Scientist: The target is an Asp23/Gls24 family envelope stress response protein from Candidatus Hakubella thermalkaliphila. Where does our antibody Fv sit on it?

Target: MISIKNEYGEIRISEEAIADIASCTAMQCYGVVGLAGRTFPKGIPDFLKKSLKKGVLVSQREDDSYDLDLYVVIEYGTRLAEVARNLCEQVRYQVESMTGARVGHVEVHVQRLKMDK

Starting Fv: VH: DVQLQESGPSLVKPSQTLSLTCSVTGDSITNFLLSWIRKFPGNRLEYMGYVSSSGVTYYNPSLKSRISITRDTSKNQYYLDLNSVTTEDTATYYCANGSFDYWGQGTLVTVSA VL: DIVLTQSPATLSVTPGNSVSLSCRASQSIGSNLHWYQQKSHESPRLLIKFADELESGIPSRFSGSGSGTDFTLSINSVETEDFGMYFCQQSFMLPVTFGGGTKLEIK

In silico complex, binder last:
């Protein structure tokens, strides 16, 4: 939970809300066709497990910015680097504009569909 | 030399279902995403949706419950169904791949009583 | 939805002259803007991808520029085969959207 102040007042934003915005935004990104689940690292708090099931891990830095790790399925045959860049830009834009939170690092973890052989 | 070709009826009556086929030659449809796009009279283009290489679908919310995009990998074909059509669905319908560098020739569908 | 506004709607030009076509996005889309040509009775033809990358097989007189919200397609020394409709398209957010088009016609 962080609070964000602007000229109109104070808003309190949960990390779950940031994860929801990021995962929803990722599914609206052209070339992203799914959110990938991963096994949880040991010791992960219960509230973060919900975010990982959404394909997004949110971590708050000491300077109150947020790091985002996105776990996605990207369509085979697309320009992986371009889709990943678009995904990072779109997620950063939506999270910052909708919440006012500062986004630090956005890292994309890709599972591509593979062809037999 | 992937080639895409749309086929289906050129005339559909209001309230019926518009059904089109996109036939693919030169590659297996398990290898790419296919989109449906339509062009209305007056040159307005509308993205309708896609089916991904693994069968995941996306539909434009403007078409919501009326649209269905499916495929048959054994026939190397994609299908568009648009339910409950009106005269406002009169358009040229295209299929295109995920990078939009291959398009079918388009098929004009007129919705008229 | 992201709205793409193309201007002008019609552009009349004498062959040999150079032109620029404008596309403006309703929000920043980075470089996720693509340009197509469509002649009468033909499918759209991809010209420029990702704002400034010329598609293979497209003449070098075509070029693209811009990022964010303002994008330009330029045609140096227009040739007679260049007349037709031009569309911009964004691939930043679903649904994919297209501009309303610019008709390039002979003056």
């Amino acid at each position: 939970m962080i609070s964000i102040k602007n000229e109109y007042g104070e808003i309190r934003i949960s990390e779950e809300a940031i994860a929801d915005i990021a995962s929803c935004t990722a599914m609206q990104c052209y070339g992203v066709v799914g959110l990938a689940g991963r096994t949880f690292p040991k010791g992960i708090p219960d509230f973060l497990k919900k975010s990982l099931k959404k394909g997004v891990l949110v971590s708050q830095r000491e300077d109150d910015s947020y790091d985002l790790d996105l776990y996605v399925v990207i369509e085979y045959g697309t320009r992986l680097a371009e889709v990943a860049r678009n995904l990072c830009e779109q997620v950063r834009y939506q999270v910052e504009s909708m919440t006012g939170a500062r986004v630090g690092h956005v890292e994309v973890h890709v599972q591509r569909l593979k062809m037999d052989k | 030399d992937v080639q895409l070709q749309e086929s289906g009826p050129s005339l559909v009556k209001p309230s019926q279902t518009l059904s089109l086929t996109c036939s693919v030659t030169g590659d297996s449809i398990t290898n790419f995403l296919l989109s449906w796009i339509r062009k209305f009279p007056g040159n307005r283009l509308e993205y309708m949706g896609y089916v991904s290489s693994s069968g995941v679908t996306y539909y434009n919310p403007s078409l919501k419950s009326r649209i269905s995009i499916t495929r048959d990998t054994s026939k190397n074909q994609y299908y568009l169904d648009l339910n409950s059509v009106t005269t406002e669905d009169t358009a040229t319908y295209y299929c295109a791949n995920g990078s939009f560098d291959y398009w079918g020739q388009g098929t004009l569908v007129t919705v008229s009583a | 939805d992201i709205v793409l506004t193309q201007s002008p709607a019609t552009l009349s030009v004498t062959p040999g002259n150079s032109v620029s076509l404008s596309c403006r996005a309703s929000q920043s889309i980075g470089s996720n803007l693509h340009w197509y040509q469509q002649k009468s009775h033909e499918s759209p033809r991809l010209l420029i991808k990702f704002a400034d990358e010329l598609e293979s097989g497209i003449p070098s007189r075509f070029s693209g520029s811009g990022s964010g919200t303002d994008f330009t397609l330029s045609i140096n020394s227009v040739e007679t085969e260049d007349f037709g409709m031009y569309f911009c398209q964004q691939s930043f957010m679903l649904p994919v959207t297209f501009g309303g088009g610019t008709k390039l016609e002979i003056k």

Colleague: Across loops carrying Y30, E75 and R79, a strand bearing V33, and helical residues including Q28 and N86. Numbering is sequential along each chain. All structures and binding outcomes here are computed, not measured.

Scientist: Do heavy-chain V56->L and G98->M, with light-chain F50->D and F92->N, make it a weaker binder?

Colleague: Yes, predicted far weaker, with no reliable pose. Originally, G98 makes a backbone hydrogen bond to target Y30, F50 rests against target R79 and E82, and F92 covers target N86, E89 and Q90. Losing two aromatic rings may hurt, but no edit is isolated.

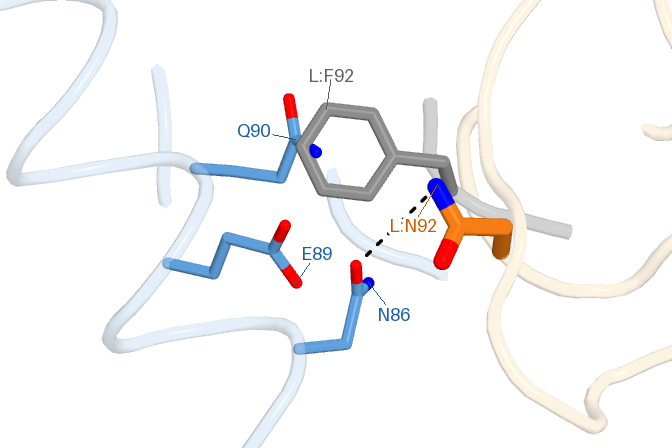
Light-chain F92->N beside target N86, E89 and Q90, with the old side chain gray, the new orange and target residues blue. Only one of the repeated predictions is pictured each time, with dashes for its possible hydrogen bonds; the description keeps to bonds found in a majority of the models.

Scientist: Would heavy-chain S35->A with light-chain S91->G disrupt binding?

Colleague: Yes, severely in the prediction, which finds no dependable pose. Both serines only graze target Y30, so direct contacts hardly explain it.

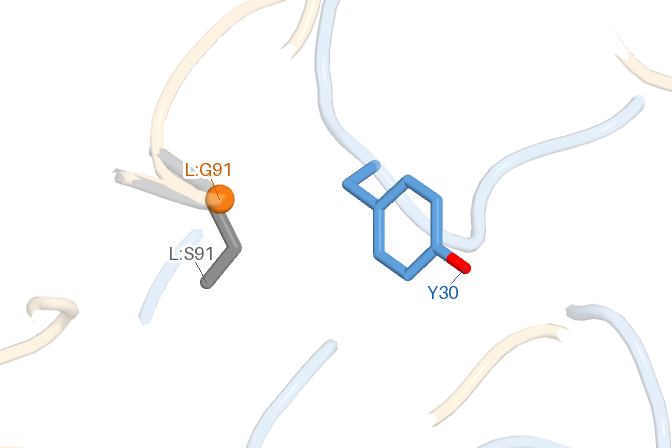
Light-chain S91->G near target Y30.

Scientist: Tell me what heavy-chain S54->I and S99->E do to affinity.

Colleague: They raise predicted affinity, and this variant becomes the template, the design we build on. S54 only brushes target L113, whereas isoleucine nestles against target V33, a natural hydrophobic pairing. E99 gains faint contact with target G77, T78 and R79. Either edit could contribute.

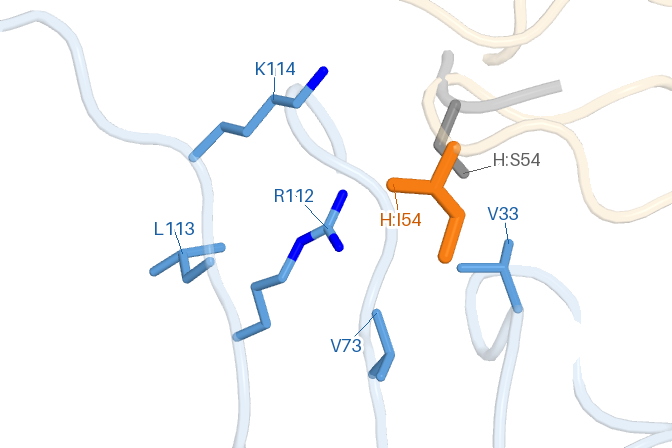
Heavy-chain S54->I with target V33, V73 and L113.

Scientist: Do heavy-chain Y50->A and I54->V, with light-chain N32->H and L94->K, render it less effective?

Colleague: Yes, far less by prediction, and its placement is uncertain. In the template, Y50 and I54 flank target V33, N32 hydrogen-bonds to target N86, and L94 lies against target Q28 and Y30. Stripping away so much nonpolar surface is a plausible cause.

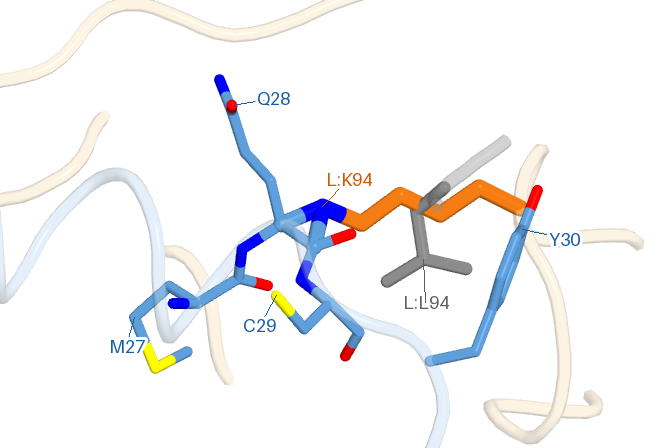
Light-chain L94->K beside target M27 through Y30.

Scientist: Your verdict on heavy-chain L33->R and S53->Q: help, hindrance or neither?

Colleague: A large predicted hindrance, without a trustworthy pose. Both original residues hydrogen-bond to target E75. Arginine might seem a good partner for glutamate, but these longer side chains together may unsettle that arrangement.

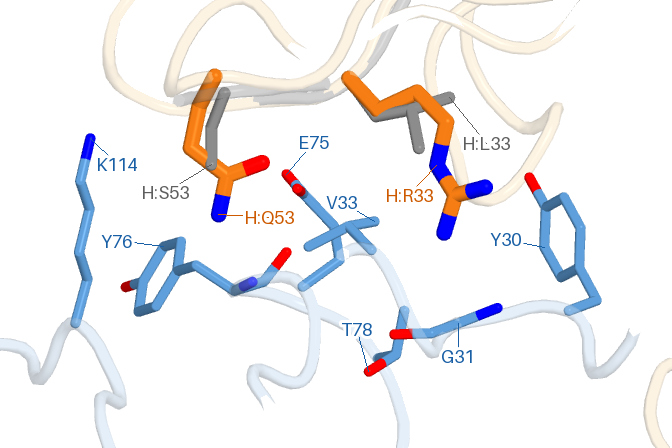
Heavy-chain L33->R and S53->Q, laid onto the template's pose, near target Y30, V33 and E75.

Scientist: How would heavy-chain L33->M and light-chain S91->T change the interaction?

Colleague: They are expected to strengthen it, giving a new template. Flexible methionine keeps leucine's contact with target E75 and also reaches target Y30. Threonine, a methyl larger than serine, presses against that same tyrosine. Together they probably enclose its ring better.

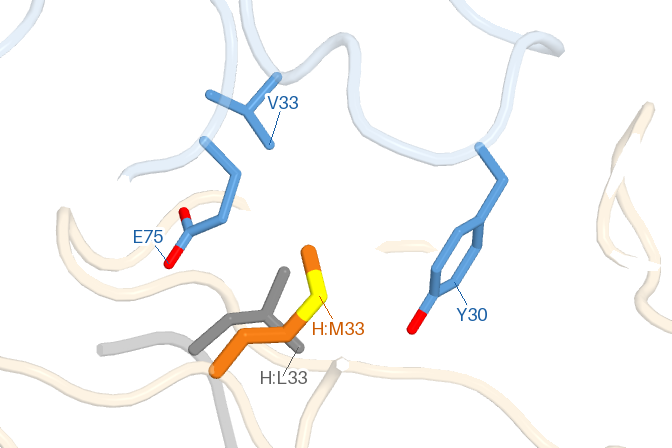
Heavy-chain L33->M with target Y30, V33 and E75.

Scientist: Do heavy-chain V56->F and F100->Y, with light-chain N32->Q and L94->Y, weaken binding?

Colleague: Yes, greatly in the model. F56 gains contact with target V33 and G34, and Y94 hydrogen-bonds to target G31's backbone. But Y100 and heavy-chain M33 loosen their hold on target Y30, and Q32 loses the bond to target N86. Those losses may outweigh the gains.

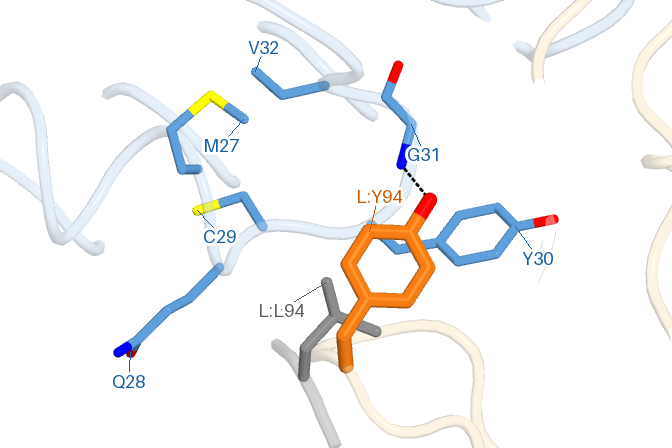
Light-chain L94->Y along target M27 through V32.

Scientist: Would heavy-chain V56->W with light-chain E53->W disrupt binding?

Colleague: Yes, predicted binding falls sharply. W56 covers target V33 and G34, where valine merely skims V33. W53 still meets target R79 but cannot form glutamate's salt bridge. The missing charge pair or the added bulk could be responsible.

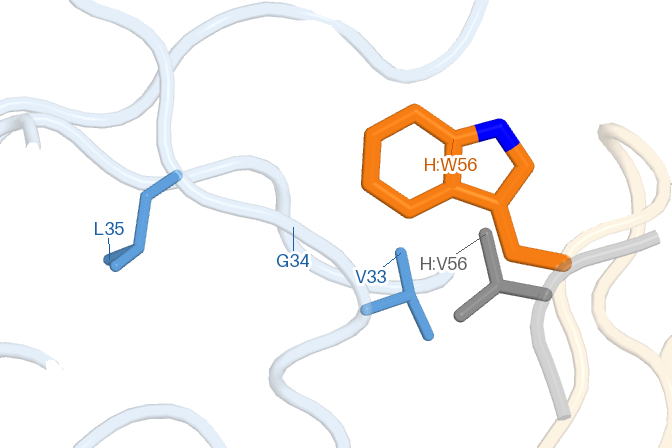
Heavy-chain V56->W beside target V33, G34 and L35.

Scientist: What do heavy-chain S35->A and light-chain L94->R do to affinity?

Colleague: They lower predicted affinity substantially. Arginine hydrogen-bonds to the backbone of target M27, C29 and V32, but gives up leucine's snug fit against target Q28 and Y30. A35 loses serine's faint Y30 contact, and heavy-chain Y50 and S52 slip off target V33. The new polar bonds apparently don't compensate.

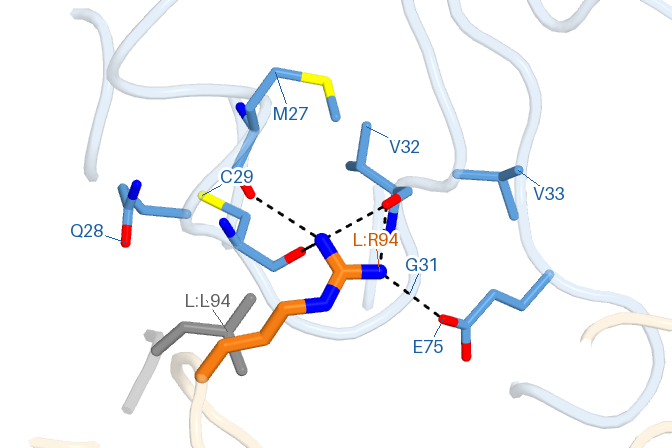
Light-chain L94->R with target M27, Q28, C29 and V32.

Scientist: Do heavy-chain L34->W and V56->T render it less effective?

Colleague: No, about equally effective by prediction, so the template stays. Position 34 has no lasting target contact either way. Threonine's hydroxyl allows a hydrogen bond to target V33's backbone, and heavy-chain Y50 gains one to target V32's. Light-chain N32 loses its bond to target N86, perhaps offsetting them.

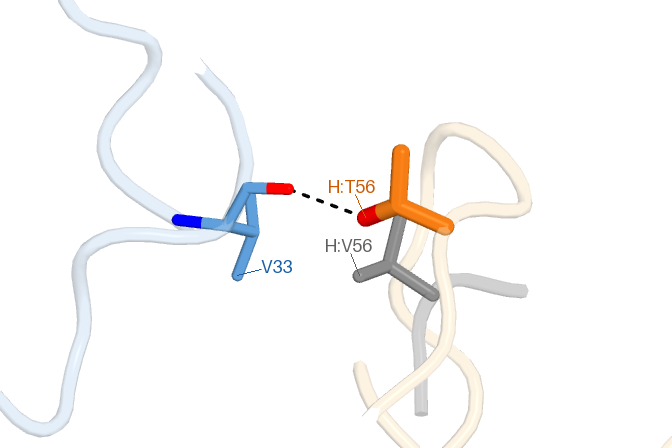
Heavy-chain V56->T beside target V33.

Scientist: Are heavy-chain Y50->I and S53->W a help, a hindrance or neither?

Colleague: A major predicted hindrance, and no convincing pose emerges. The edits remove a ring lying against target V33 and a hydroxyl suited to bonding target E75. Either loss might matter.

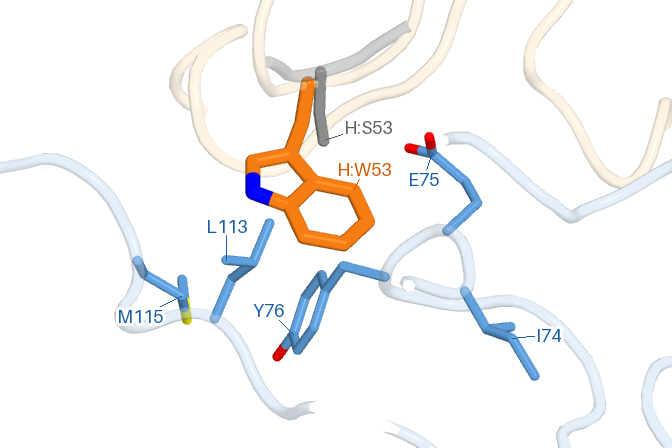
Heavy-chain S53->W near target E75, Y76, L113 and M115.

Scientist: How would heavy-chain N31->A and light-chain L94->F change the interaction?

Colleague: They would weaken it considerably in the model. Position 31 trades faint contacts around target M115 for one with target Y76. F94 keeps leucine's contacts and adds target C29. Nothing there clearly explains the drop.

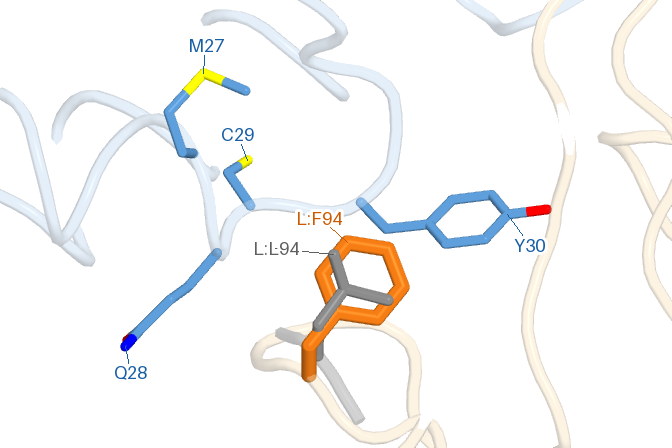
Light-chain L94->F beside target M27 through Y30.

Scientist: Do heavy-chain N31->T, F32->H and V56->T, with light-chain G30->L, make it weaker?

Colleague: No, it is predicted stronger and becomes the template. H32 settles against target Y76, where phenylalanine only grazes target E75. L30 reaches target R85, which glycine cannot, while T31 stays peripheral. The bonds from T56 and heavy-chain Y50 to the target backbone return, now with light-chain N32's bond intact. The credit can't be divided.

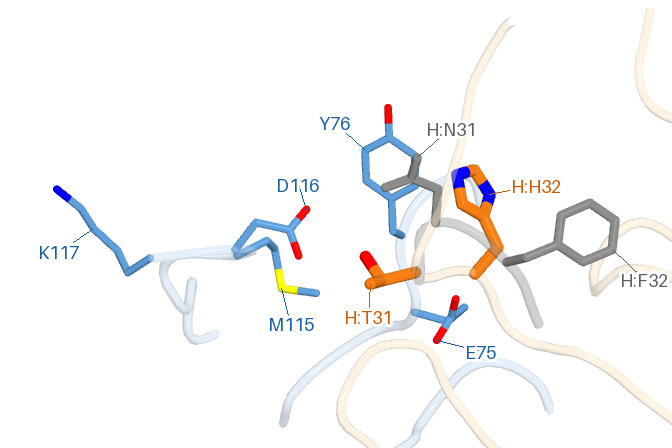
Heavy-chain N31->T and F32->H near target E75, Y76 and M115.

Scientist: Would heavy-chain H32->L with light-chain F50->Y disrupt binding?

Colleague: No, modelled binding looks about the same, and the template stays. Leucine loses histidine's contact with target Y76, while tyrosine lies against target R79 as phenylalanine does. New light-chain contacts with target E89 and Q90 may compensate.

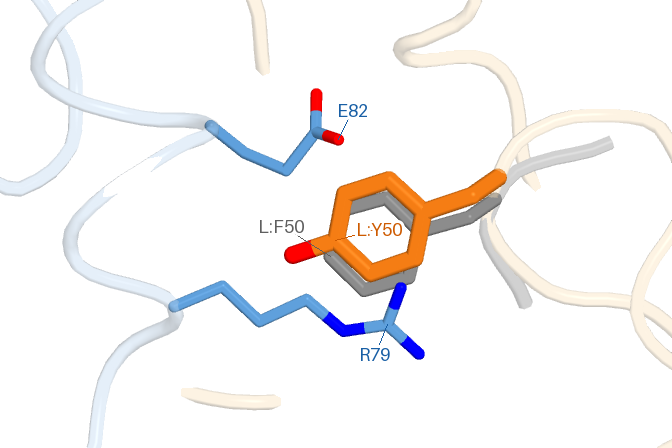
Light-chain F50->Y with target R79 and E82.

Scientist: Tell me what heavy-chain S53->Y and light-chain F50->W do to affinity.

Colleague: They leave predicted affinity roughly unchanged, so neither is kept. Y53 retains the backbone bond to target E75 but loses serine's other hydrogen bond, instead spreading over target V33, V73, Y76 and M115. W50 meets target E82 as well as R79. So a large residue can fit at heavy-chain 53.

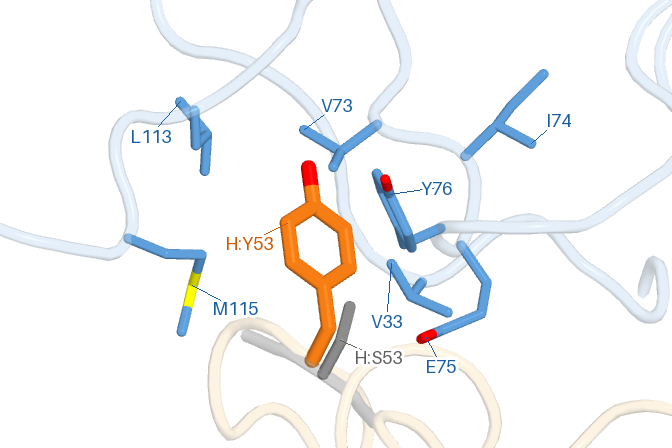
Heavy-chain S53->Y among target V33, V73, E75, Y76 and M115.

Scientist: Do light-chain F92->M and L94->Q render it less effective?

Colleague: No, similarly effective by prediction, and the template stands. Methionine preserves the contacts with target N86 and Q90 and adds a backbone bond to target Y30. Glutamine keeps the backbone bond to target Q28 but loses leucine's Y30 contact. The changes may balance.

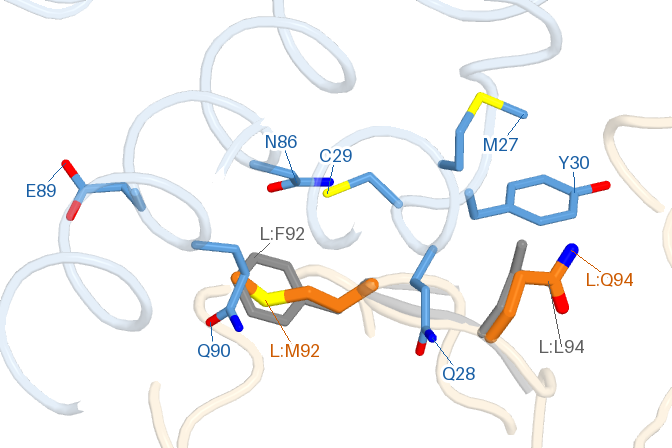
Light-chain F92->M and L94->Q near target Q28, Y30, N86 and Q90.

Scientist: Which design comes out best?

Colleague: The current template, predicted to bind far better than the start, with a confidently modelled interface. It carries heavy-chain N31->T, F32->H, L33->M, S54->I, V56->T and S99->E, plus light-chain G30->L and S91->T.

Final Fv: VH: DVQLQESGPSLVKPSQTLSLTCSVTGDSITTHMLSWIRKFPGNRLEYMGYVSSIGTTYYNPSLKSRISITRDTSKNQYYLDLNSVTTEDTATYYCANGEFDYWGQGTLVTVSA VL: DIVLTQSPATLSVTPGNSVSLSCRASQSILSNLHWYQQKSHESPRLLIKFADELESGIPSRFSGSGSGTDFTLSINSVETEDFGMYFCQQTFMLPVTFGGGTKLEIK

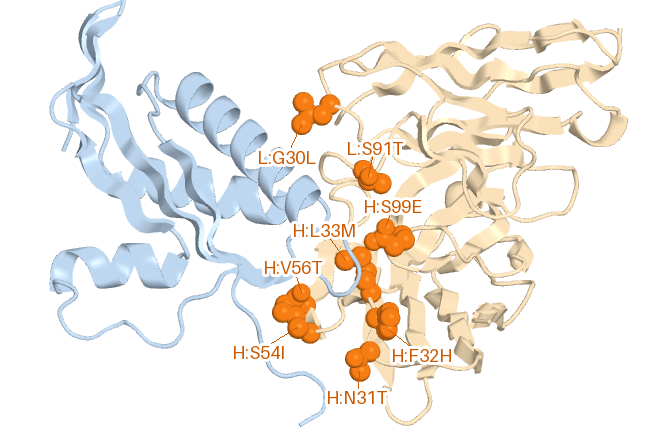
The final complex, target pale blue and binder pale orange, with side chains that differ from the start as orange spheres.

Scientist: What does this target want from a binder?

Colleague: The predictions favor surrounding target Y30 with largely nonpolar side chains: heavy-chain M33 and F100, and light-chain T91, L94 and V96. Around target V33, they favor heavy-chain Y50 and hydrophobic I54, with small, polar T56 bonding the backbone. Heavy-chain S53 bonds target E75, though tyrosine is tolerated, and G98 bonds Y30 through the backbone.

On the light chain, they favor an aromatic at 50 and acidic E53 for target R79, and N32 with phenylalanine or methionine at 92 for target N86.

Treat basic or aromatic residues at light-chain 94, aromatics at heavy-chain 56, alanine at heavy-chain 35 and replacements of heavy-chain Y50 with caution. All appear only in variants predicted to bind far worse, though always alongside other edits.